# Mutating a minibinder against UPF0200 protein DRJ56_06875

Our target was UPF0200 protein DRJ56_06875, from Thermoproteota.

Target sequence: MPVRAILVSGLPGAGKSLLVEAARELGIPTVSMGDVVREEARRRGLPETSEVLARLARELRDLRGPQAVAELTVRKAEAVAESSDTVLIDGVRSWEEVEFFERAFGDVVIVAVHAPRRVRFERLVARGREDDPKTWEEFVERDERELGLGVGKVIALSDAMLLNYGKSKEEALREAKELLAEVVCGGGRG

Starting binder: SREEKRARLRELFAEFLERYGDLLTPEERELVLLMEPVRIEYGVSEKRVERFLRFMARRAERR

Backbone model:
């Protein structure tokens, strides 16, 4: 039975976690591409800091090609979606990864989460994790790194977009669940 | 041909805006208008354009 993949993308601070939360509430199994890289770092005995994970991901791409993380992700997705006809893959960052997932799963649905740059900055500062930017300059550098990976093309050419600003979290979550339900039911398997 | 494909995609966007344009929020309308030239220029498949427009239509219908 073929598994349909929902590919989720978005720039730092856009709120991709809303779709992950919505997927959980709908019983859609999820795989995080970031967690795949983190698992690989642990396997190698490496620190799981933002800089080390970024370097590891780059090294994997240098060794195996631009789809390297996507290859590892497909393996995990197949295991997680054992008895499900749908899996959500969080953290897709390039069109090359999209193309690989299309070859692996057949038809994929790309969902982008968007918020304006200043909104995303304010969210990351308010969140205040150790590796979150504290200044506008740090944020722009992080944002530019993600754009350099190719996230912008994935967002621009996505099949659906969740606009995660100018509304309450409850409204955004409801919209996220409606969107995922449409993919599962409304798109059909055919 | 490339021009026939582009014309078909423009037709899809025009039909969508005729039917749903007044039902969209200003942000949604702006998104659709911005994405038309991008998707046409990049040669996005008719299937993906139809999927994008269908998701927008369903949001409009549910309001």
């Amino acid at each position: 039975m073929p598994v349909r993949a929902i590919l989720v993308s978005g720039l730092p601070g856009a709120g991709k976690s809303l779709l992950v939360e919505a997927a959980r509430e709908l019983g859609i199994p999820t795989v995080s591409m970031g967690d795949v890289v983190r698992e690989e770092a642990r396997r190698r005995g490496l620190p799981e800091t933002s800089e080390v994970l970024a370097r590891l991901a780059r090294e994997l791409r240098d060794l195996r090609g631009p789809q390297a993380v996507a290859e590892l992700t497909v393996r995990k997705a197949e295991a997680v979606a054992e008895s499900s006809d749908t899996v959500l893959i969080d953290g897709v960052r390039s069109w090359e990864e999209v193309e690989f997932f299309e070859r692996a799963f057949g038809d994929v649905v790309i969902v982008a989460v968007h918020a304006p740059r200043r909104v995303r900055f304010e969210r990351l500062v308010a969140r205040g994790r150790e590796d979150d930017p504290k200044t506008w300059e740090e944020f722009v550098e992080r944002d530019e790194r993600e754009l350099g990976l190719g996230v912008g093309k994935v967002i621009a050419l996505s099949d659906a977009m969740l606009l995660n600003y100018g509304k309450s979290k409850e409204e955004a979550l409801r919209e996220a669940k409606e969107l995922l339900a449409e993919v599962v039911c409304g798109g059909g398997r055919g | 041909s490339r021009e026939e494909k582009r014309a078909r995609l423009r037709e899809l966007f025009a039909e969508f805006l005729e039917r749903y344009g007044d039902l969209l929020t200003p942000e949604e309308r702006e998104l659709v208008l911005l994405m038309e030239p991008v998707r046409i220029e990049y040669g996005v498949s008719e299937k993906r354009v139809e999927r994008f427009l269908r998701f927008m239509a369903r949001r409009a219908e549910r309001r």

Every structure and change in binding you will meet here was computed, not measured.

## 1. E27N, F55L and R59F

We began with three binder residues. E27 grazed target L163 and Y165, F55 lay against target A160, E182 and V183, and R59 hydrogen-bonded to the backbone of target M161. As for these mutations, the binder ended up binding worse in the prediction, and we kept the starting design. The model could not place the variant reliably. A smaller side chain at 55 or the loss of arginine's hydrogen bond could have been responsible.

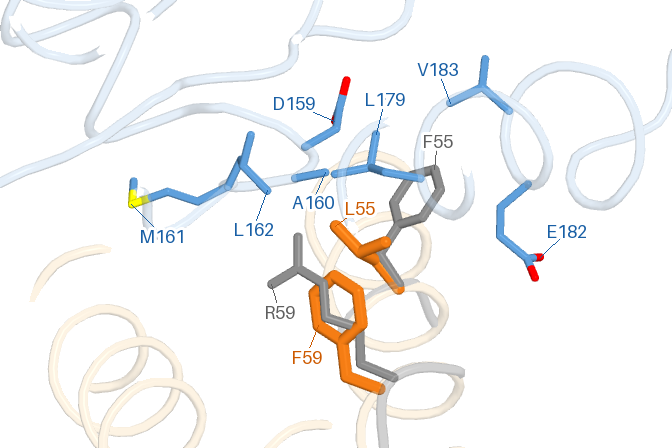
F55L and R59F, overlaid on the earlier pose near target A160, M161 and E182, with old side chains gray, new ones orange and target residues blue. The close-ups each come from a single predicted structure, whose polar contacts are dashed; only those that persist from model to model count as bonds in the text.

## 2. M35S and Y42N

In the binder's second helix, M35 rested on target A156 and Y42 on target L157. Under M35S and Y42N, predicted affinity moved upward, and this became the running best. S35 made no lasting contact, while N42 still met target L157. Binder R39 gained a hydrogen bond to that leucine's backbone, so perhaps smaller neighbors let it settle closer.

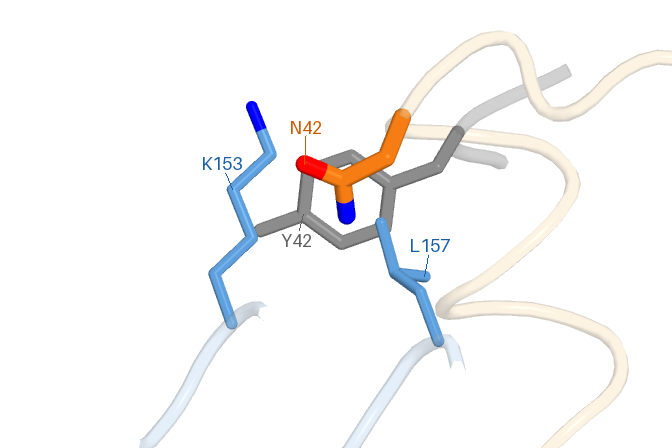
Y42N beside target K153 and L157.

## 3. F52Q and F55W

In the third helix, binder F52 leaned on target D159, and F55 on target V109, D159, A160, E182 and V183. The pair was a large loss for predicted binding, and we left it behind. No dependable pose emerged. Glutamine may have removed useful nonpolar surface, or tryptophan may have fitted poorly.

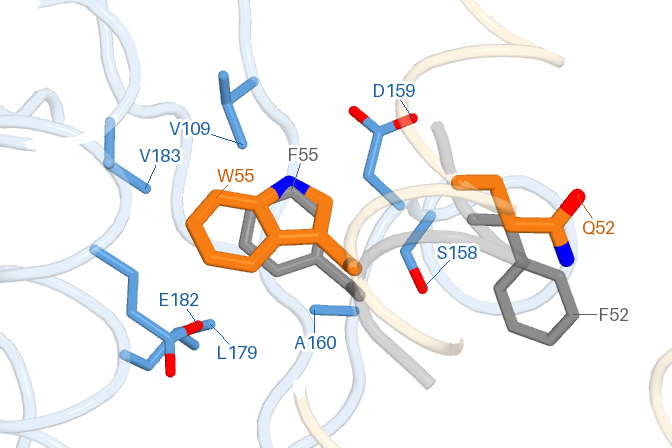
F52Q and F55W near target V109, D159, A160 and V183.

## 4. V38A and V44S

Binder V38 brushed target A156 and L157, and V44, in the following loop, sat against that same leucine. As long as V38A and V44S were included, the binder was expected to underperform the running best, so neither was kept. Its placement was uncertain. Possibly a polar serine made a poor neighbor for leucine.

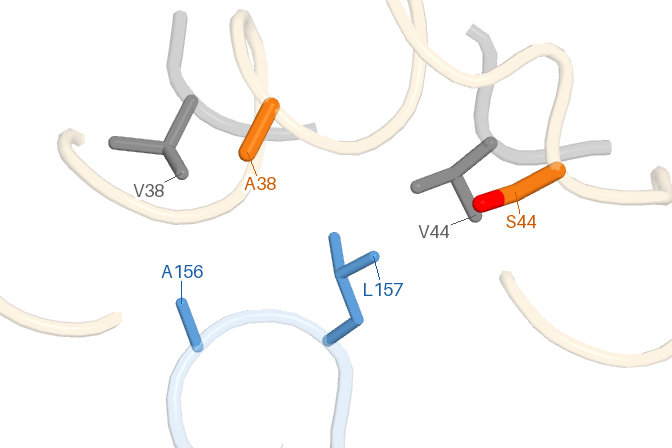
V38A and V44S beside target A156 and L157.

## 5. E27P

Binder E27, near the start of the second helix, now had no consistent contact. Introducing E27P increased predicted affinity, and we carried it forward. Proline made no consistent contact either, though binder R48 now packed against target D159. The contacts hardly explain the gain, but proline often suits a helix's first turn and may have steadied it.

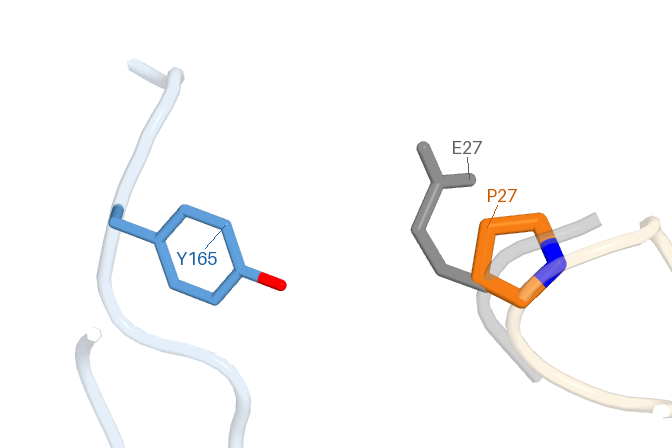
E27P near target Y165.

## 6. V38A and V44A

We returned to the binder valines, V38 skimming target A156 and L157 and V44 resting on L157. With both made alanine, binding was predicted to be better, giving a new running best. Each alanine touched only lightly. Binder L31 gained packing on target M161 and L163, and binder R39 shifted from target L157 toward A156, while binder R48 lost a hydrogen bond to target V108.

Less bulk may have let the helix reseat. Comparison with variant 4 suggests that alanine suited position 44 better than serine, although P27 had also arrived in between.

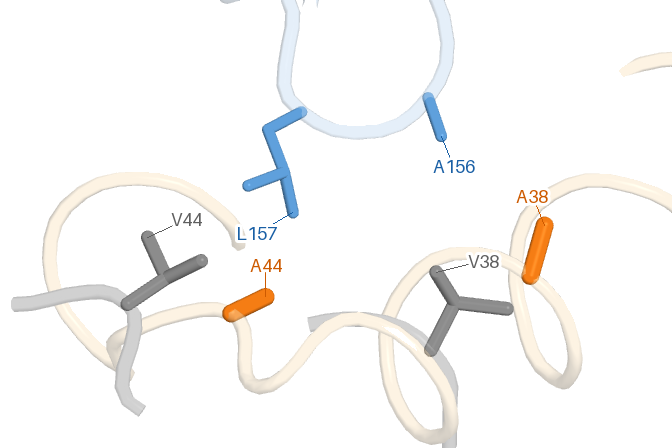
V38A and V44A beside target A156 and L157.

## 7. R39F

Binder R39 hydrogen-bonded to the backbone of target A156 and S158 and packed against A156. As for R39F, the binder ended up with far worse predicted binding, and arginine stayed. The model found no convincing arrangement. Arginine can donate hydrogen bonds to exposed backbone carbonyls, whereas a phenyl ring cannot, and that probably mattered here.

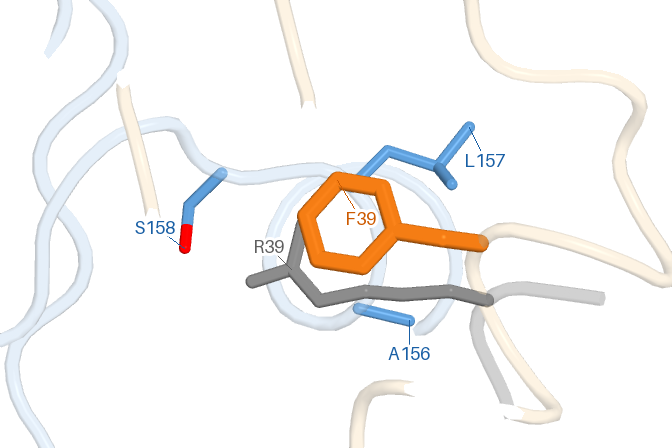
R39F against target A156, L157 and S158.

## 8. R48N, F55W, R58L and R59K

All four positions lay in the binder's third helix. R48 touched target W95 and I110 and formed salt bridges with target E102 and D159. F55 covered target A160, M161 and L179. R58 paired with target E182, and R59 with target E175, close to target K167. Under these mutations, computed affinity moved sharply downward, and the running best stood.

N48 packed on target L157 and bonded to its backbone, and W55 lay on target A160, L179 and E182. But L58 only grazed target E182, and K59 held no contact. The salt bridges at all three arginine positions had gone, plausibly explaining much of the drop.

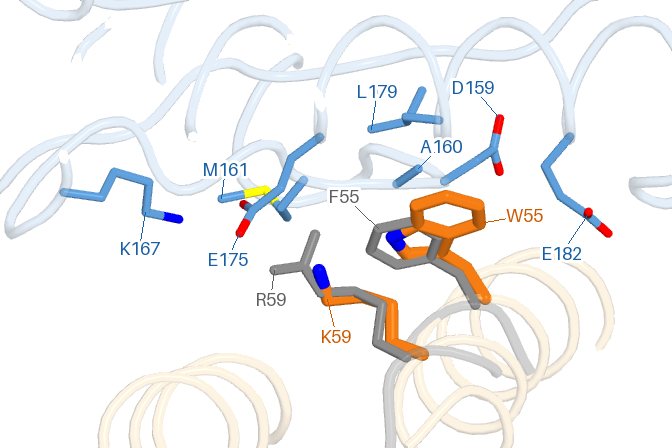
F55W and R59K near target A160, E175, L179 and E182.

## 9. R48H and R51Y

Binder R48 bridged to target E102 and D159. Binder R51 bridged to target D107 and D159 and bonded to the backbone of target V108. Together, R48H and R51Y were a heavy loss for modelled binding and were dropped. No trustworthy complex resulted. Two largely uncharged rings were presumably poor partners for this acidic patch.

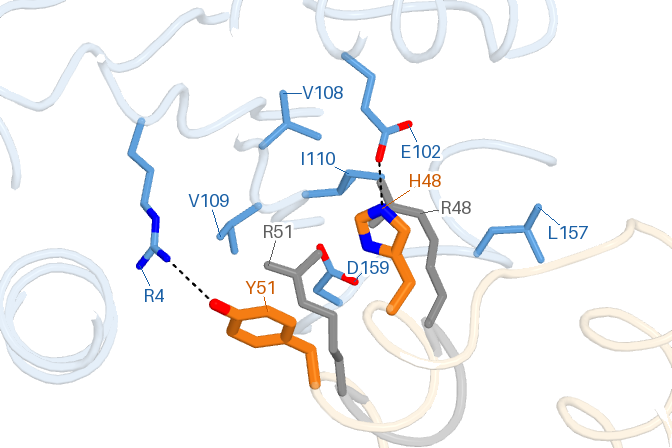
R48H and R51Y near target E102, V108 and D159.

## 10. E28Q, R39F and S45A

Binder E28 just reached target L163, R39 held the backbone of target A156 and S158, and the binder's loop residue S45 had no regular partner. With these mutations included, the binder was predicted to fall far behind the running best, which we retained. The pose was unreliable. R39F had done similar damage alone, so we learned little about its companions.

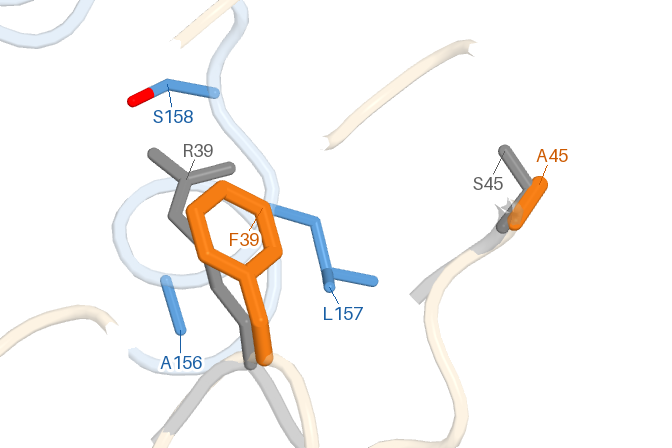
R39F and S45A, overlaid on the earlier pose near target A156, L157 and S158.

## 11. E18A and R39F

Here R39, with its bonds to target A156 and S158, changed alongside E18, which sat in the binder's first helix without a stable contact. Introducing the pair greatly decreased predicted affinity, and it was discarded. Docking was again uncertain, most likely because those hydrogen bonds were missing.

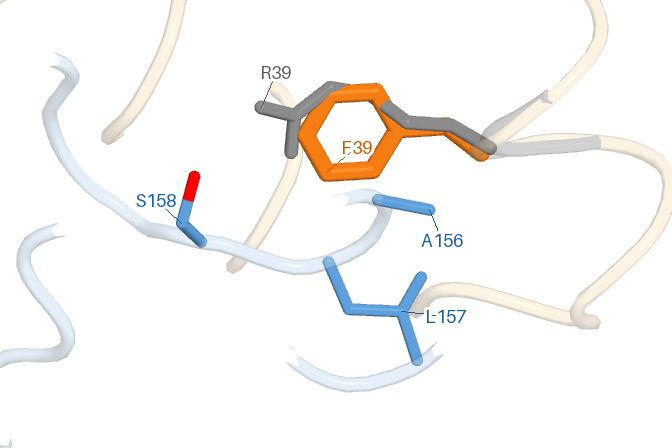
R39F, overlaid on the earlier pose beside target A156, L157 and S158.

## 12. R48Y, F52W, F55Y and R62K

Binder R48 paired with target E102 and D159, and binder R62 with target E182. Between them, F52 packed on target D159 and M161, and F55 on target A160, M161 and L179. If these four mutations were made, the prediction said, binding was likely to be far poorer, so we moved on without them. No clear pose formed. Lost charge at 48 and crowding by larger rings were both possible causes.

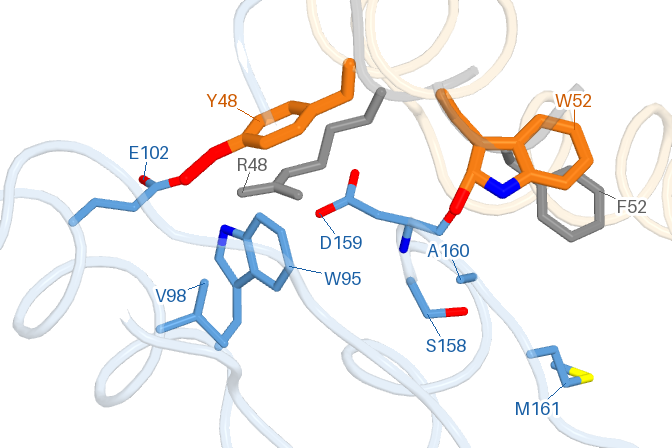
R48Y and F52W near target W95, E102, D159 and M161.

## 13. E36M, N42Y and A44S

Binder E36 had no settled contact, N42 lay against target K153 and L157, and A44 brushed target L157. As for this trio, the binder ended up binding far worse in the model, and none was adopted. Its position could not be pinned down. Restoring tyrosine's bulk or again putting serine at 44 might have disturbed the fit around the target leucine.

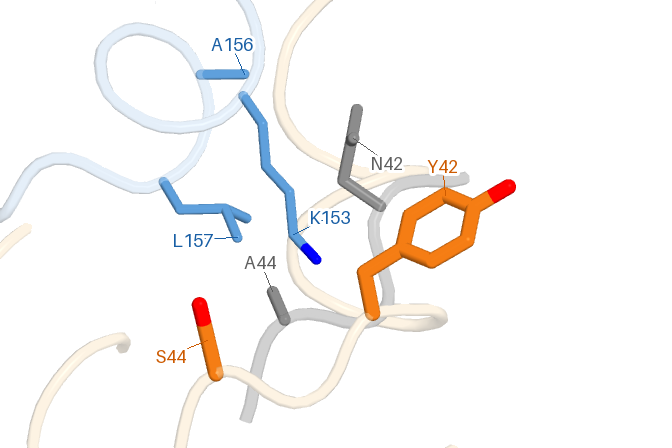
N42Y and A44S near target K153, A156 and L157.

## 14. P27E, R39F and N42Y

Binder P27 by now skimmed target L163 and Y165, R39 bonded to target A156 and S158, and N42 met target K153 and L157. Under these mutations, expected affinity moved steeply downward, leaving the running best in place. No credible pose appeared. R39F could have sufficed, although the other two also reversed mutations from earlier gains.

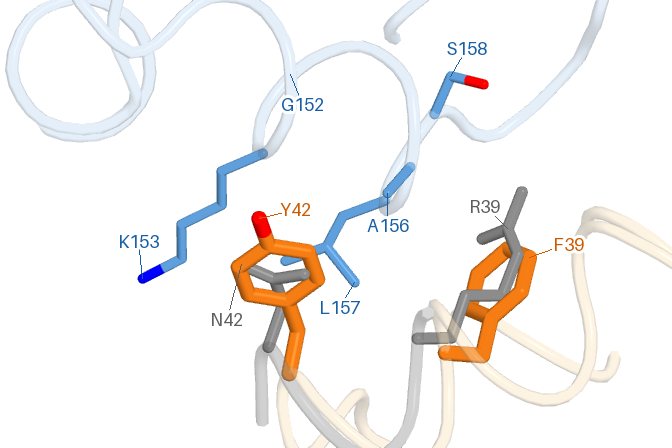
R39F and N42Y beside target K153, A156, L157 and S158.

## 15. L31A and F52N

Binder L31 rested on target M161 and L163, and binder F52 on target D159 and M161. The combination was a major loss for predicted binding and was set aside. The model could not seat the binder with confidence. Shrinking both side chains probably stripped the nonpolar cover from target M161.

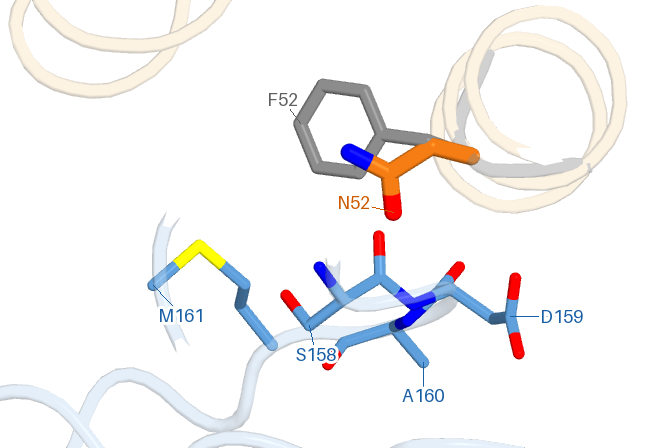
F52N, overlaid on the earlier pose near target D159, A160 and M161.

## 16. L9Y, L17D, E18A and R63N

Three of these positions belonged to the binder's first helix and one to its tail, and none touched the target consistently. With all four included, the binder was predicted to outbind the running best, and it took over.

The new residues made no lasting contacts either. Elsewhere, binder L31 reached target H114, and binder E28 gained a salt bridge with target K167 while nearing the like-charged target E175. Binder R48 left target W95. The benefit was presumably indirect, and we could not assign it to one mutation.

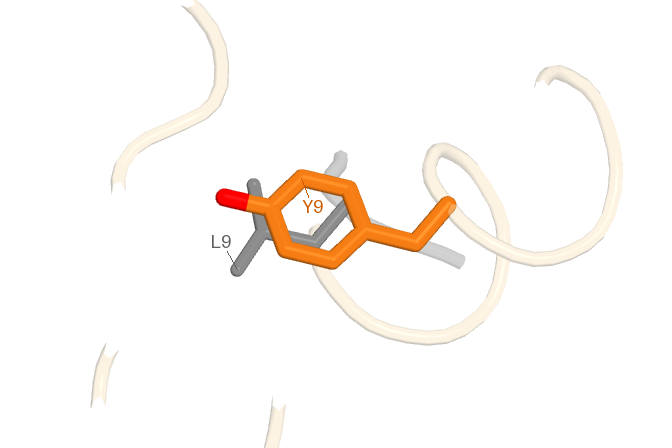
L9Y, with no target residue close enough to be drawn.

## 17. R39F

In this new background, binder R39 still packed on target A156 and bonded to the backbone of A156 and S158. Introducing R39F decreased computed affinity severely, so arginine remained. The lack of a reliable pose again suggested that its hydrogen bonds anchored the helix.

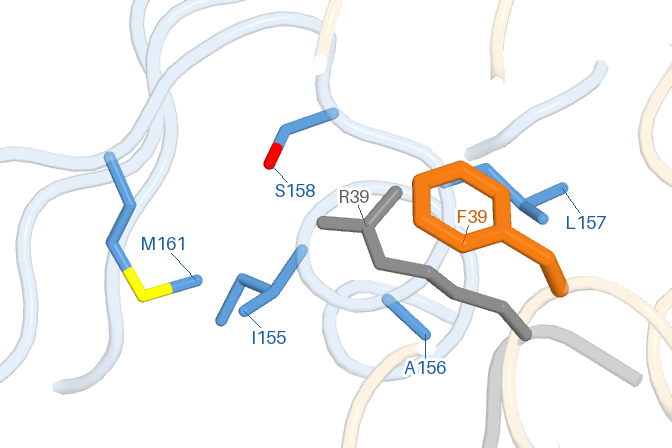
R39F near target A156, L157, S158 and M161.

## 18. E11Q, R48K and E50R

Binder E11 and E50 had no regular target partners. Binder R48 paired with target E102 and D159, packed on target L157 and bonded to its backbone. With these mutations made, binding was predicted to be better, and we kept them.

K48 preserved those contacts except the bridge to target E102, while Q11 and R50 formed no steady ones. Lysine apparently supplied enough charge and reach. Removing two glutamates may also have suited the acidic target surface, but the contacts alone did not explain the gain.

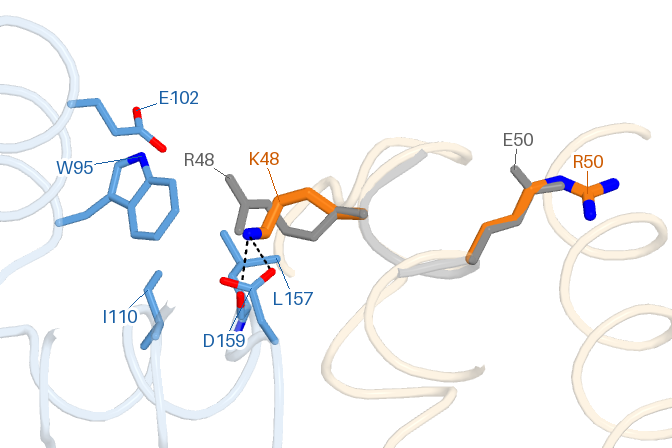
R48K and E50R near target E102, L157 and D159.

## What this target wants

Variant 18 was the overall best, with a confidently modelled interface and far better predicted binding than the start.

Final binder: SREEKRARYRQLFAEFDARYGDLLTPPERELVLLSEPARIENGASEKKVRRFLRFMARRAERN

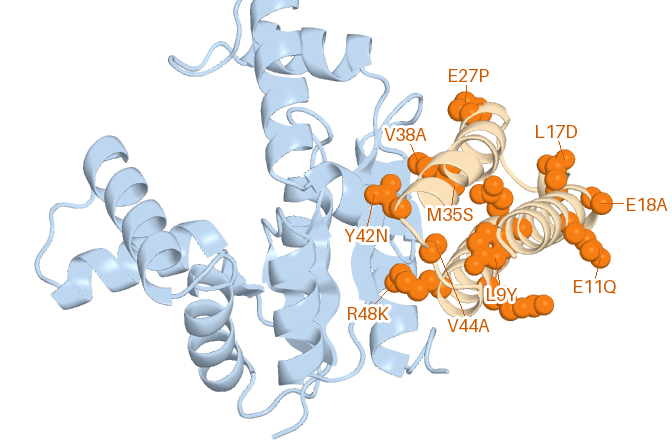
The final complex, with the target pale blue, the binder pale orange and side chains that differ from the start as orange spheres.

The predictions favored arginine at binder position 39, bonding to the backbone of target A156 and S158, and phenylalanine there was the clearest thing to avoid. Nearby, they favored small residues: S35, A38, N42 and A44. They also favored proline at 27.

The preferred designs kept nonpolar packing, with binder L31, F52 and M56 around target M161, and binder F55 across target V109, A160, L179 and V183. Long, positive side chains met the acidic groups: binder K48 and R51 at target D159, R51 also at target D107, and binder R58, R59 and R62 along target E175, E178 and E182. Binder E28 supplied the opposite charge for target K167.

The predictions disfavored variants that neutralized those positive positions, shrank L31, replaced either F52 or F55, or put serine at 44. Those mutations always came in groups, so treat each individual warning as an inference.